Engineer: The target is a polymerase nucleotidyl transferase domain-containing protein from Bacteria.
Target sequence: MTKEDIKEILSANREVLRKYKVKSIALFGSYVRNEQREDSDIDLLVEFGEDVTLFDFVDLQDSLSEILGKKVCIVSRRGLSKYIGPYILKEAEAIGEGL
Starting binder, the first template: GLEEYIKLVDEADKNVMEGRGEAARKIAEKIMDLLDKSDDREIIEVGFERLLNTGVVMKPKGQMPEALDEILERYKKVRARQ

Here is the predicted structure of the unmutated complex.
């Protein structure tokens, strides 16, 4: 599975992203760098359009894992700190617009 | 309080970026203990959300690969209290 495959699959499943009030979603980590192994998690940076609970966060993560057939780990844009934010943002690639 | 939370989160994240995973884990546990005592729903939600971000960054570095599961289990316990 490549980053292009992930982008295509997520673009085909926008209804799930809308259900969880996702304002934007981006790929980072090994998949965006094309360094993934077969057992690599898919790392996604998510911005929510309104406040959600961490239960909603986990439900989205599980739903995307099912859709992609691989473990998904989500990081929230709101939760980025000055120490880890630059690490993620420097490599993040947006997946679609206005999802 | 809020100032103590901010200081601890910054310290945990700094340790992650400097490769000190065990130290970062101990700080994360202290943060979770503080969140366990909070009655403020917004502080609880934001606090655990930031901890999950730290946990995701730690995982690729091989620093405490089970940290995410622990953070989620603590969140479930805190929410069940309410």
């Amino acid at each position: 599975m490549t980053k292009e495959d992930i982008k295509e699959i997520l673009s085909a499943n926008r209804e799930v992203l809308r259900k969880y009030k996702v304002k934007s979603i981006a790929l980072f980590g090994s998949y965006v760098r094309n360094e993934q192994r077969e057992d690599s998690d898919i790392d996604l940076l998510v911005e929510f359009g309104e406040d959600v609970t961490l239960f909603d966060f986990v439900d989205l993560q599980d739903s995307l894992s099912e859709i992609l057939g691989k473990k998904v780990c989500i990081v929230s844009r709101r939760g980025l700190s000055k120490y880890i934010g630059p690490y993620i943002l420097k490599e993040a690639e947006a997946i679609g617009e206005g999802l | 309080g809020l100032e103590e939370y901010i200081k601890l989160v910054d310290e945990a994240d700094k340790n992650v970026m400097e490769g000190r995973g065990e130290a970062a884990r101990k700080i994360a546990e202290k943060i979770m203990d503080l969140l366990d005592k909070s009655d403020d729903r917004e502080i609880i939600e934001v606090g655990f959300e930031r901890l999950l971000n730290t946990g995701v960054v730690m995982k690729p570095k091989g620093q405490m690969p089970e940290a995410l599961d622990e953070i989620l289990e603590r969140y479930k316990k805190v929410r069940a209290r309410q």
The structures here are computed models, and each verdict on binding is read from those models and the confidence in their interfaces, not from an experiment.

Engineer: Round one makes two changes to the binder: asparagine in place of Asp13 on helix 1, and tyrosine in place of Glu45 on helix 3. Asp13 hydrogen-bonds to the target's Ser81 and lies against Tyr83 and Ile84. Glu45 rests on the target's Thr53 and hydrogen-bonds to the backbone of Leu54. What happens?

Analyst: The modelled interface deteriorates badly, so the template stays as it is. The prediction no longer settles on one placement, and no new contacts can be read. Both changes remove a negative charge, which may matter, but the pair can't be separated.

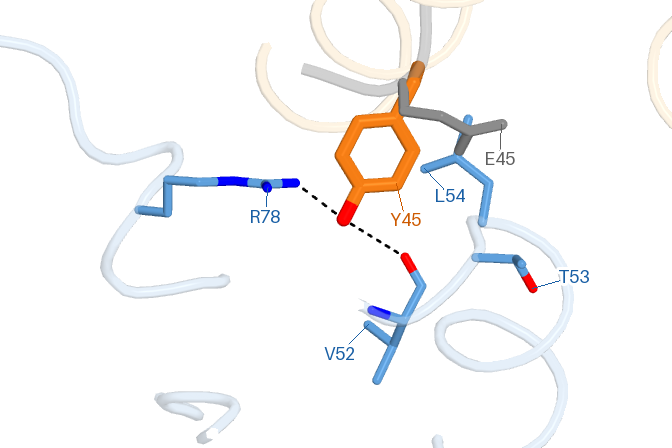
Tyrosine in place of Glu45, with the old side chain in gray, the new one in orange and the target's Val52, Thr53, Leu54 and Arg78 in blue. In every panel, a dashed line is a polar contact in that particular model; some don't hold up in repeat predictions, and the text doesn't count them.

Engineer: Next, tyrosine in place of Asp10 on helix 1, together with alanine in place of Lys59 on helix 3. Asp10 packs against the target's Tyr83. Lys59 forms a salt bridge with the target's Asp41 and also touches Cys73.

Analyst: This pair is predicted to bind far worse, and the template is kept. Again the model gives no trustworthy placement. Alanine has no charge to offer Asp41, so the lost salt bridge is a plausible cost, though the change at Asp10 could share the blame.

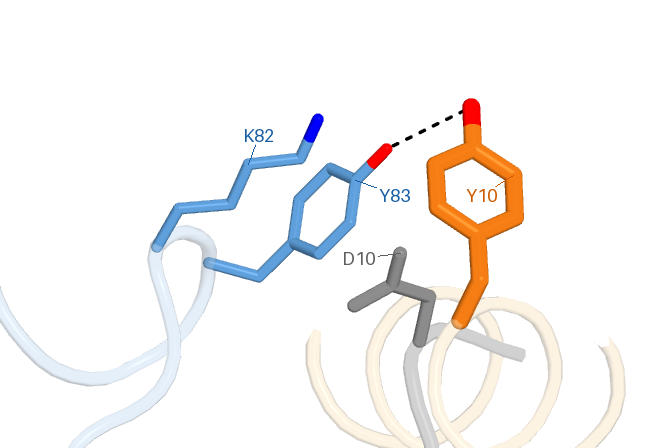
Tyrosine in place of Asp10, near the target's Lys82 and Tyr83.

Engineer: Round three stays on helix 3: phenylalanine in place of Leu52 and threonine in place of Val56. Leu52 covers the target's Leu54 and Phe57, while Val56 sits on Cys73 and Val75.

Analyst: The modelled interface improves, and both changes enter the template. Phe52 keeps Leu52's contacts and adds Val58. Thr56 holds Val75 but gives up Cys73, and Glu45 loses its hydrogen bond to the Leu54 backbone. The larger ring probably covers more of the greasy surface, but the round doesn't show how much either change contributes.

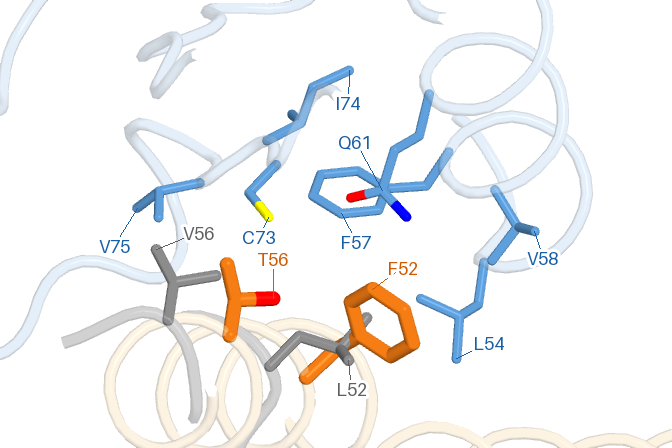
Phenylalanine in place of Leu52 and threonine in place of Val56, with the target's Leu54, Phe57, Val58, Gln61, Cys73, Ile74 and Val75.

Engineer: From that template, try leucine in place of Thr56 and isoleucine in place of Lys76 on helix 4. Thr56 touches the target's Val75; Lys76 lies along Phe55.

Analyst: The pair is predicted to bind worse, so Thr56 and Lys76 remain. On paper little is lost: Leu56 reaches both Cys73 and Val75, Ile76 still covers Phe55, and Glu45 recovers its hydrogen bond to the Leu54 backbone. The contacts don't explain the decline.

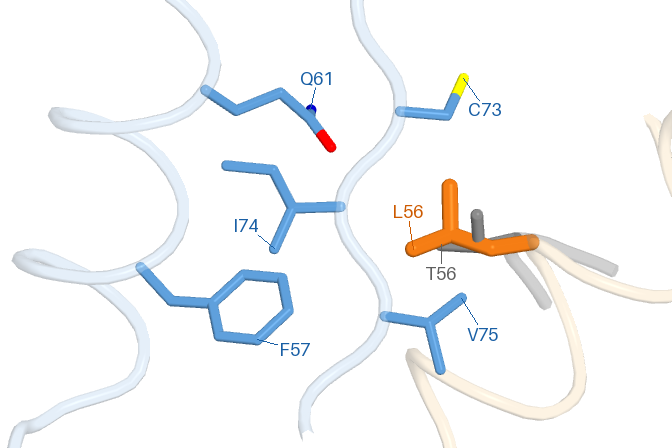
Leucine in place of Thr56, facing the target's Phe57, Gln61, Cys73, Ile74 and Val75.

Engineer: Now two residues at the edge of the contact, both on helix 3: threonine in place of Val46 and glutamine in place of Phe48. Val46 only grazes the target's Arg78, and Phe48 only grazes Leu54.

Analyst: Despite those light contacts, the modelled interface collapses, and the template is unchanged. No reliable new contacts can be described. Both changes swap a greasy side chain for a polar one, which may be the problem; which of them matters more is unknown.

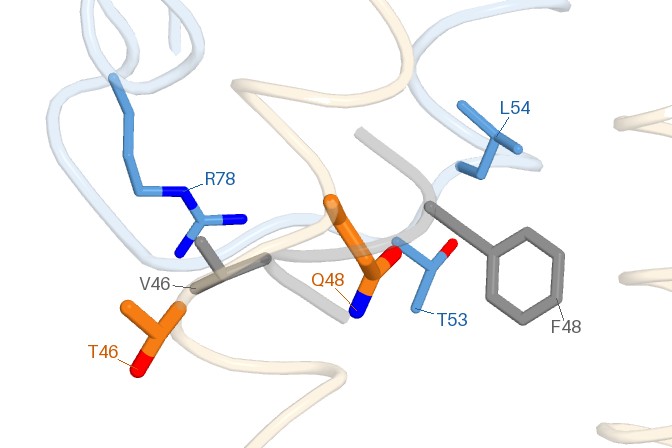
Glutamine in place of Phe48 and threonine in place of Val46, laid onto the earlier design's pose beside the target's Thr53, Leu54 and Arg78.

Engineer: A single change next: serine in place of Asp39, in a binder loop with no steady contact to the target.

Analyst: Predicted binding is essentially level, and the template keeps Asp39. Ser39 makes no steady contact either. With the target out of reach, losing the charge seems to make little difference.

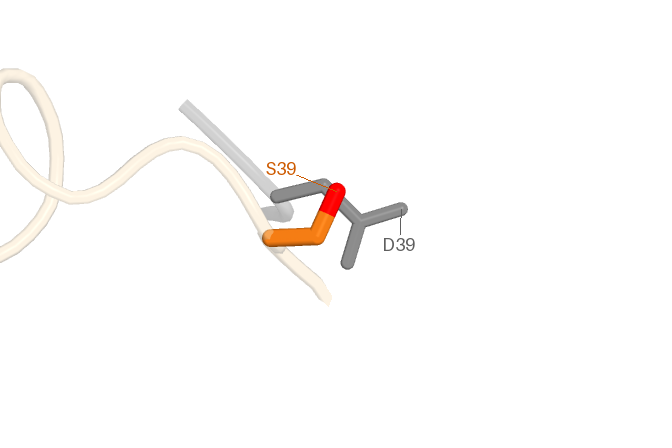
Serine in place of Asp39, with no target residue close enough to be drawn.

Engineer: Back to helix 3, with serine in place of both Asn53 and Thr56. Asn53 packs on the target's Val75 and Gly79, and hydrogen-bonds to Ser76 and to the backbones of Ser76 and Gly79. Thr56 touches Val75.

Analyst: The modelled interface holds steady, with no gain to carry forward. Ser53 keeps its packing and the hydrogen bond to the Ser76 backbone, but loses the one to Gly79. Ser56 merely brushes Cys73, Ile74 and Val75. Elsewhere Asp10 picks up a salt bridge with Lys82, and Glu49 packs on Phe57 and Arg78. Those gains may offset the losses.

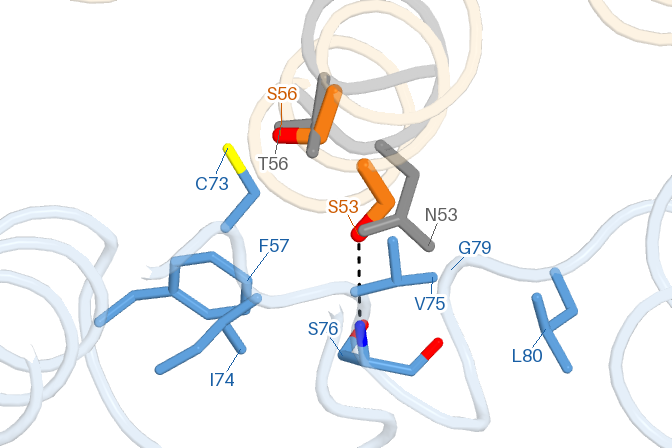
Serine in place of Asn53 and Thr56, around the target's Phe57, Cys73, Ile74, Val75, Ser76, Gly79 and Leu80.

Engineer: What about proline in place of Val57, also on helix 3? Val57 packs on the target's Ile84.

Analyst: It is predicted to bind worse, so Val57 stays. Pro57 has no steady contact with the target, although Leu72 on helix 4 now reaches Leu54. Proline fits poorly inside a helix, so strain there, along with the lost contact, is a likely cause.

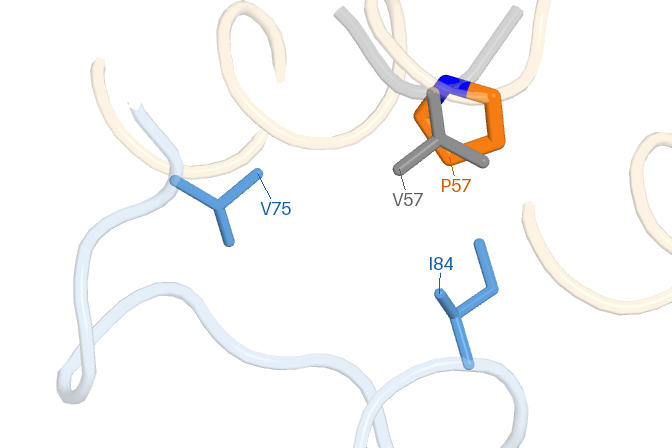
Proline in place of Val57, near the target's Val75 and Ile84.

Engineer: The next round pairs aspartate in place of Glu45 with histidine in place of Tyr75 on helix 4. In the template Glu45 lightly touches the target's Val52, Thr53, Leu54 and Arg78. Tyr75 packs on Leu54 and Phe55 and hydrogen-bonds to the Leu54 backbone.

Analyst: The modelled interface deteriorates sharply, and neither change is kept. Asp45 falls short of any steady contact. His75 still packs on Leu54 and Phe55, but its hydrogen bond is gone, and Lys76 leaves Phe55. Leu72 gains Leu54. The shorter acid and the lost hydrogen bond are both plausible causes, and nothing here divides them.

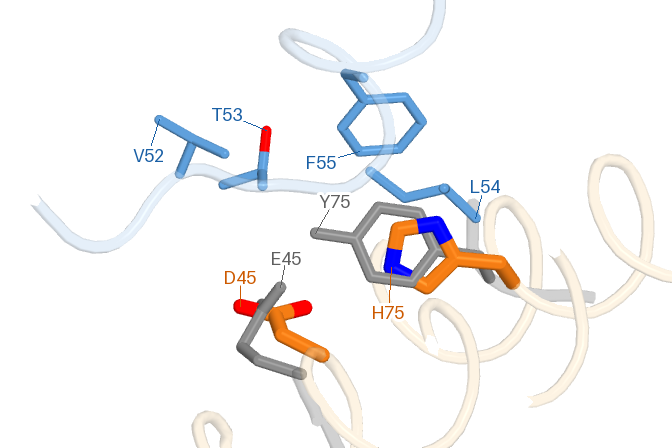
Histidine in place of Tyr75 and aspartate in place of Glu45, by the target's Val52, Thr53, Leu54 and Phe55.

Engineer: Tyrosine in place of Phe52 would keep the ring and add a hydroxyl. Phe52 covers the target's Leu54, Phe57 and Val58.

Analyst: The prediction barely moves, so Phe52 remains. Tyr52 holds all three contacts and adds a hydrogen bond to Gln61, while Leu72 reaches Leu54. The ring probably does most of the work here, with the extra hydrogen bond bringing no visible benefit.

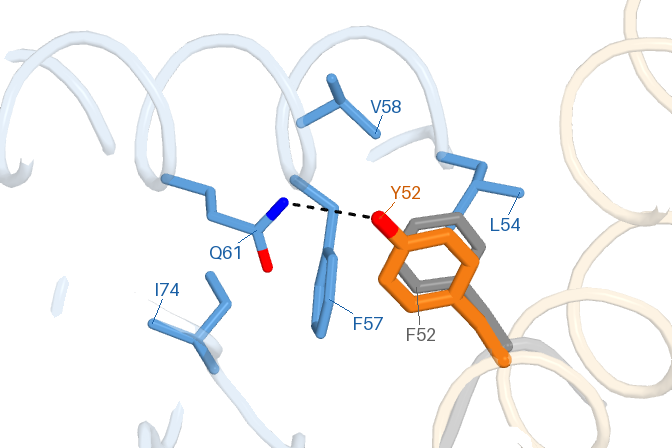
Tyrosine in place of Phe52, with the target's Leu54, Phe57, Val58, Gln61 and Ile74.

Engineer: Glu45 comes up again, this time alone: histidine in its place. As before, Glu45 grazes the target's Val52, Thr53, Leu54 and Arg78.

Analyst: The change is predicted to bind worse, and Glu45 is retained. Yet His45 touches more firmly, packing on Asp51 and Val52 and hydrogen-bonding to Arg78 and the Val52 backbone. More contact isn't enough here. Losing a negative charge beside the positive Arg78 may be what costs.

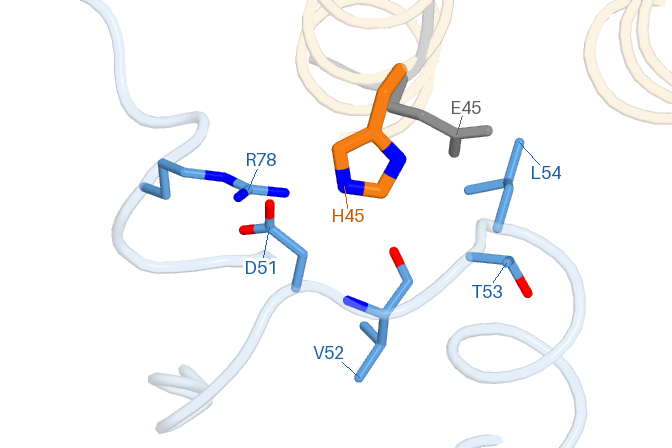
Histidine in place of Glu45, near the target's Asp51, Val52, Thr53, Leu54 and Arg78.

Engineer: Two positions without steady target contacts now: threonine in place of Ser38 in a loop, and leucine in place of Lys61 near the end of helix 3.

Analyst: The modelled interface improves, and the template takes both. Leu61 now packs on the target's Tyr87, where Val57 joins it, and Glu45 regains its hydrogen bond to the Leu54 backbone. Thr38 still touches nothing. A greasy side chain suits the aromatic Tyr87, so Leu61 is the likelier contributor, though the two weren't tried apart.

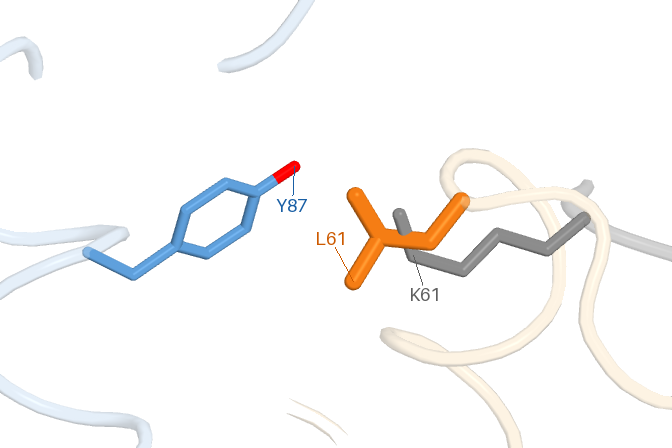
Leucine in place of Lys61, facing the target's Tyr87.

Engineer: Tyrosine in place of Asp10 returns, now without a partner. Asp10 still packs on the target's Tyr83.

Analyst: Alone, it is predicted to bind worse, and Asp10 stays. Tyr10 keeps Tyr83, but its neighbours shift: Asp13 trades Ser81 for Tyr83, Lys14 loses Tyr83, and Glu45 drops its hydrogen bond to the Leu54 backbone. Val46 gains Arg78 and Glu49 gains Phe57. The bulkier side chain may be disturbing contacts around it.

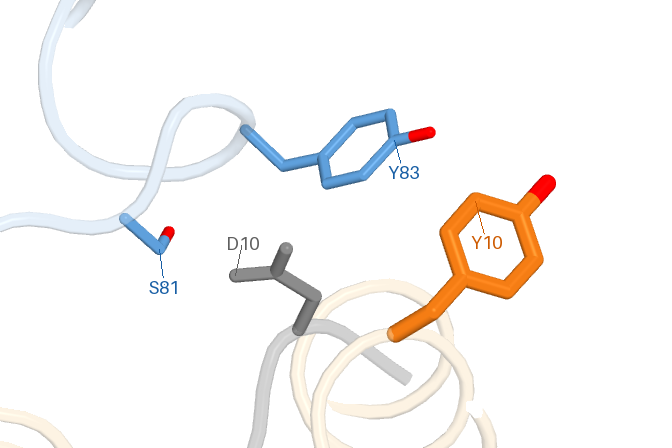
Tyrosine in place of Asp10, beside the target's Ser81 and Tyr83.

Engineer: Threonine in place of Gly47, on helix 3, is next. Gly47 has no steady contact with the target.

Analyst: The design is predicted to bind better, and Thr47 joins the template. It touches no target residue itself. Leu72 gains Leu54, while Lys76 lets go of Phe55. Glycine is flexible, so threonine may help by steadying the helix.

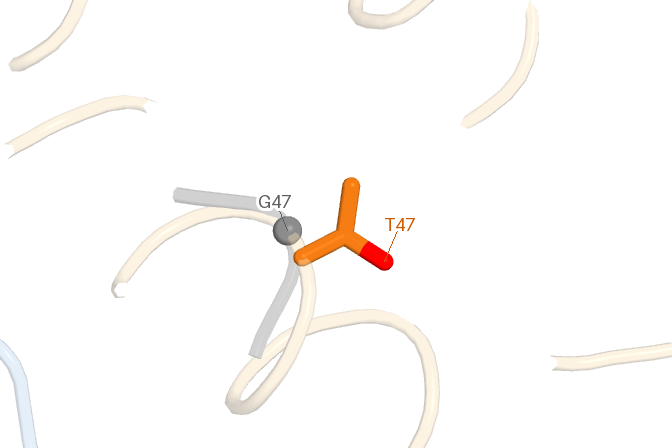
Threonine in place of Gly47, with no target residue close enough to be drawn.

Engineer: Then histidine in place of Asn53. Asn53 packs on the target's Val75, Ser76 and Gly79, and hydrogen-bonds to the backbones of Ser76 and Gly79.

Analyst: The modelled interface deteriorates severely, so Asn53 is kept. His53 adds Phe57 to the old packing and hydrogen-bonds to Ser76 and its backbone, but no longer to Gly79. Arg50 takes up a hydrogen bond to the Gly79 backbone. Meanwhile Glu49 leaves Ser76, Thr56 leaves Val75 and Leu61 leaves Tyr87. The larger side chain probably disturbs the fit around it.

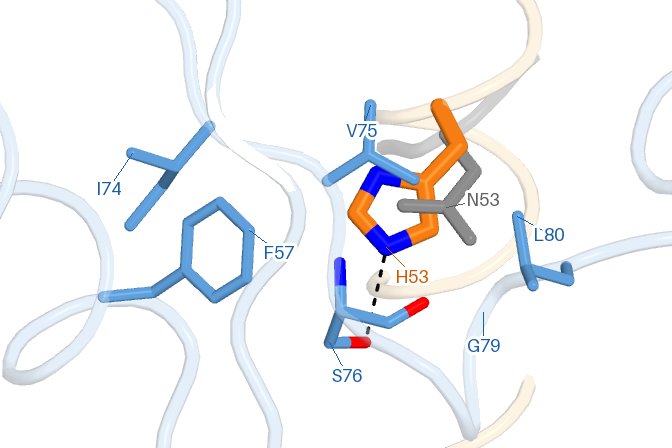
Histidine in place of Asn53, among the target's Phe57, Ile74, Val75, Ser76, Gly79 and Leu80.

Engineer: Now valine in place of Pro60 on helix 3, with phenylalanine in place of Met64 in the loop after it. Pro60 grazes the target's Tyr87; Met64 has no steady contact.

Analyst: Predicted binding improves, and both changes go forward. Val60 only brushes Asp43 and Tyr87, and Phe64 stays clear of the target. Elsewhere Phe48 packs on Leu54, Lys59 on Cys73, and Thr56 hydrogen-bonds to the Ile74 backbone, while Glu45 leaves Thr53. Removing a proline may let the helix settle, but Phe64 could also contribute.

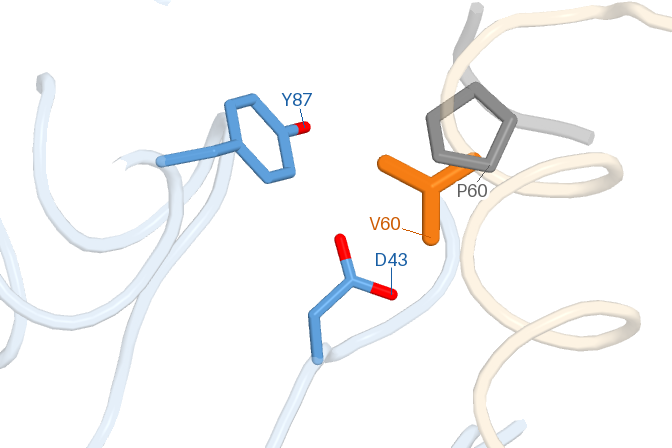
Valine in place of Pro60, near the target's Asp43 and Tyr87.

Engineer: On helix 1, consider glutamate in place of Lys14, which reverses the charge. Lys14 packs on the target's Tyr83.

Analyst: The outcome is a draw, and Lys14 stays. Glu14 packs on Tyr83 just as the lysine does, so this contact doesn't seem to depend on the sign of the charge.

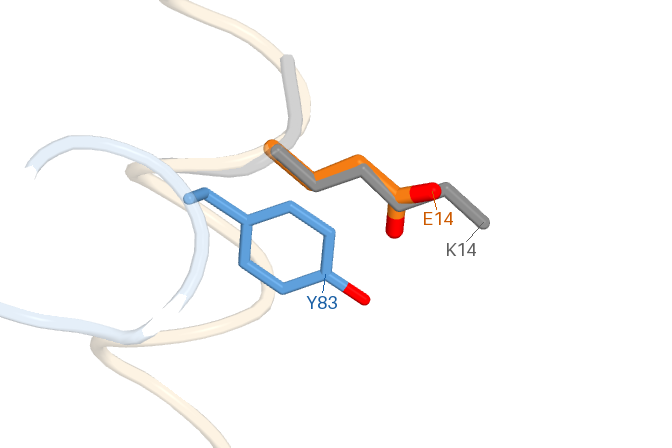
Glutamate in place of Lys14, against the target's Tyr83.

Engineer: Helix 4 gets a pair: lysine in place of Leu72 and phenylalanine in place of Tyr75. Leu72 packs on the target's Leu54 and Val58, Tyr75 on Leu54 and Phe55.

Analyst: This is predicted to bind far worse, and the template is unaltered. The model can't place the binder with confidence. A charged lysine sits poorly against greasy Leu54 and Val58, which makes it the likelier culprit, but the pair was only tried together.

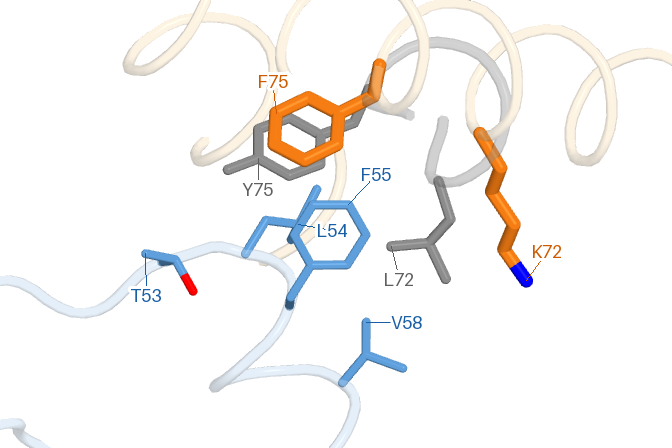
Phenylalanine in place of Tyr75 and lysine in place of Leu72, by the target's Thr53, Leu54, Phe55 and Val58.

Engineer: Tyrosine in place of Asp10 and tyrosine in place of Phe52, this time combined? Asp10 packs on the target's Tyr83, and Phe52 on Leu54, Phe57 and Ile74.

Analyst: The modelled interface neither gains nor loses appreciably, so the template stands. Tyr10 spreads over Ser81, Lys82 and Tyr83. Tyr52 keeps Leu54 and Phe57, leaves Ile74, and packs on and hydrogen-bonds to Gln61. Phe48 and Leu72 both lose Leu54, which may cancel the new contacts.

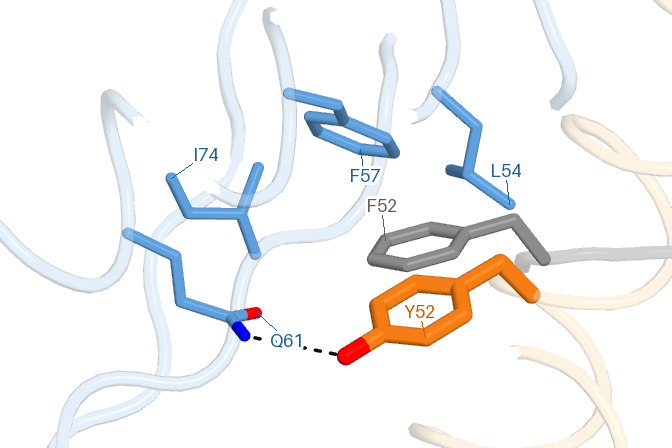
Tyrosine in place of Phe52, with the target's Leu54, Phe57, Gln61 and Ile74.

Engineer: Which design finishes as the best?

Analyst: The template from the round that brought in Val60 and Phe64. It carries seven changes from the start: Thr38, Thr47, Phe52, Thr56, Val60, Leu61 and Phe64. Its predicted binding is far better than the starting design's.
Final binder: GLEEYIKLVDEADKNVMEGRGEAARKIAEKIMDLLDKTDDREIIEVTFERLFNTGTVMKVLGQFPEALDEILERYKKVRARQ

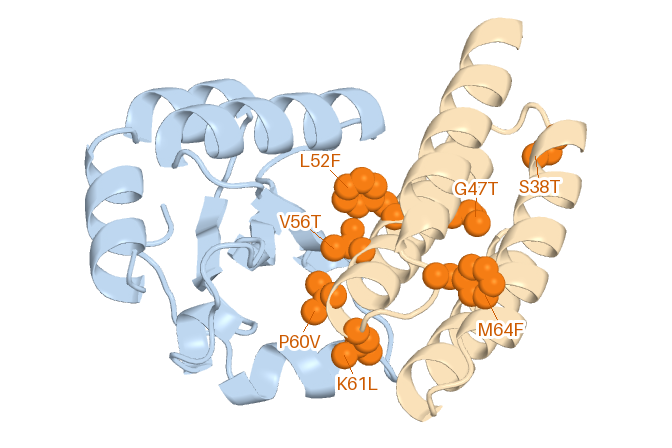
The whole final complex, with the target in pale blue, the binder in pale orange and the side chains that differ from the start as orange spheres.

Engineer: So what does this target want from a binder?

Analyst: The predictions favor a helix 3 that is greasy where the target is greasy and charged or polar where it is not. Position 52 wants an aromatic ring over Leu54 and Phe57; phenylalanine and tyrosine score alike. Position 53 wants a small polar side chain beside Ser76 and Gly79: asparagine serves well, serine is tolerated alongside another change, and histidine is to be avoided. At 45, keep glutamate near Arg78, since every replacement fares worse, though only histidine was tried alone. Lys59 facing Asp41 and Glu49 facing Arg78 look like sensible charge pairings, but the first was tested only in a pair and the second never.

Toward Tyr87 and Ile84, leucine at 61 and valine at 57 fit the greasy surface. Proline at 57 is unfavorable, and the gain on replacing Pro60 points the same way, with Phe64 as a possible partner in it. On helix 4, Leu72 and Tyr75 are best left covering Leu54, Val58 and Phe55. Phe48 and Val46 also deserve caution, despite their light contacts.

Helix 1 is more forgiving at 14, where either charge works against Tyr83. Tyrosine at 10 brings no gain in any round. Finally, a residue needn't touch the target to matter: Thr47 improves the prediction without doing so, whereas serine at 39 changes little.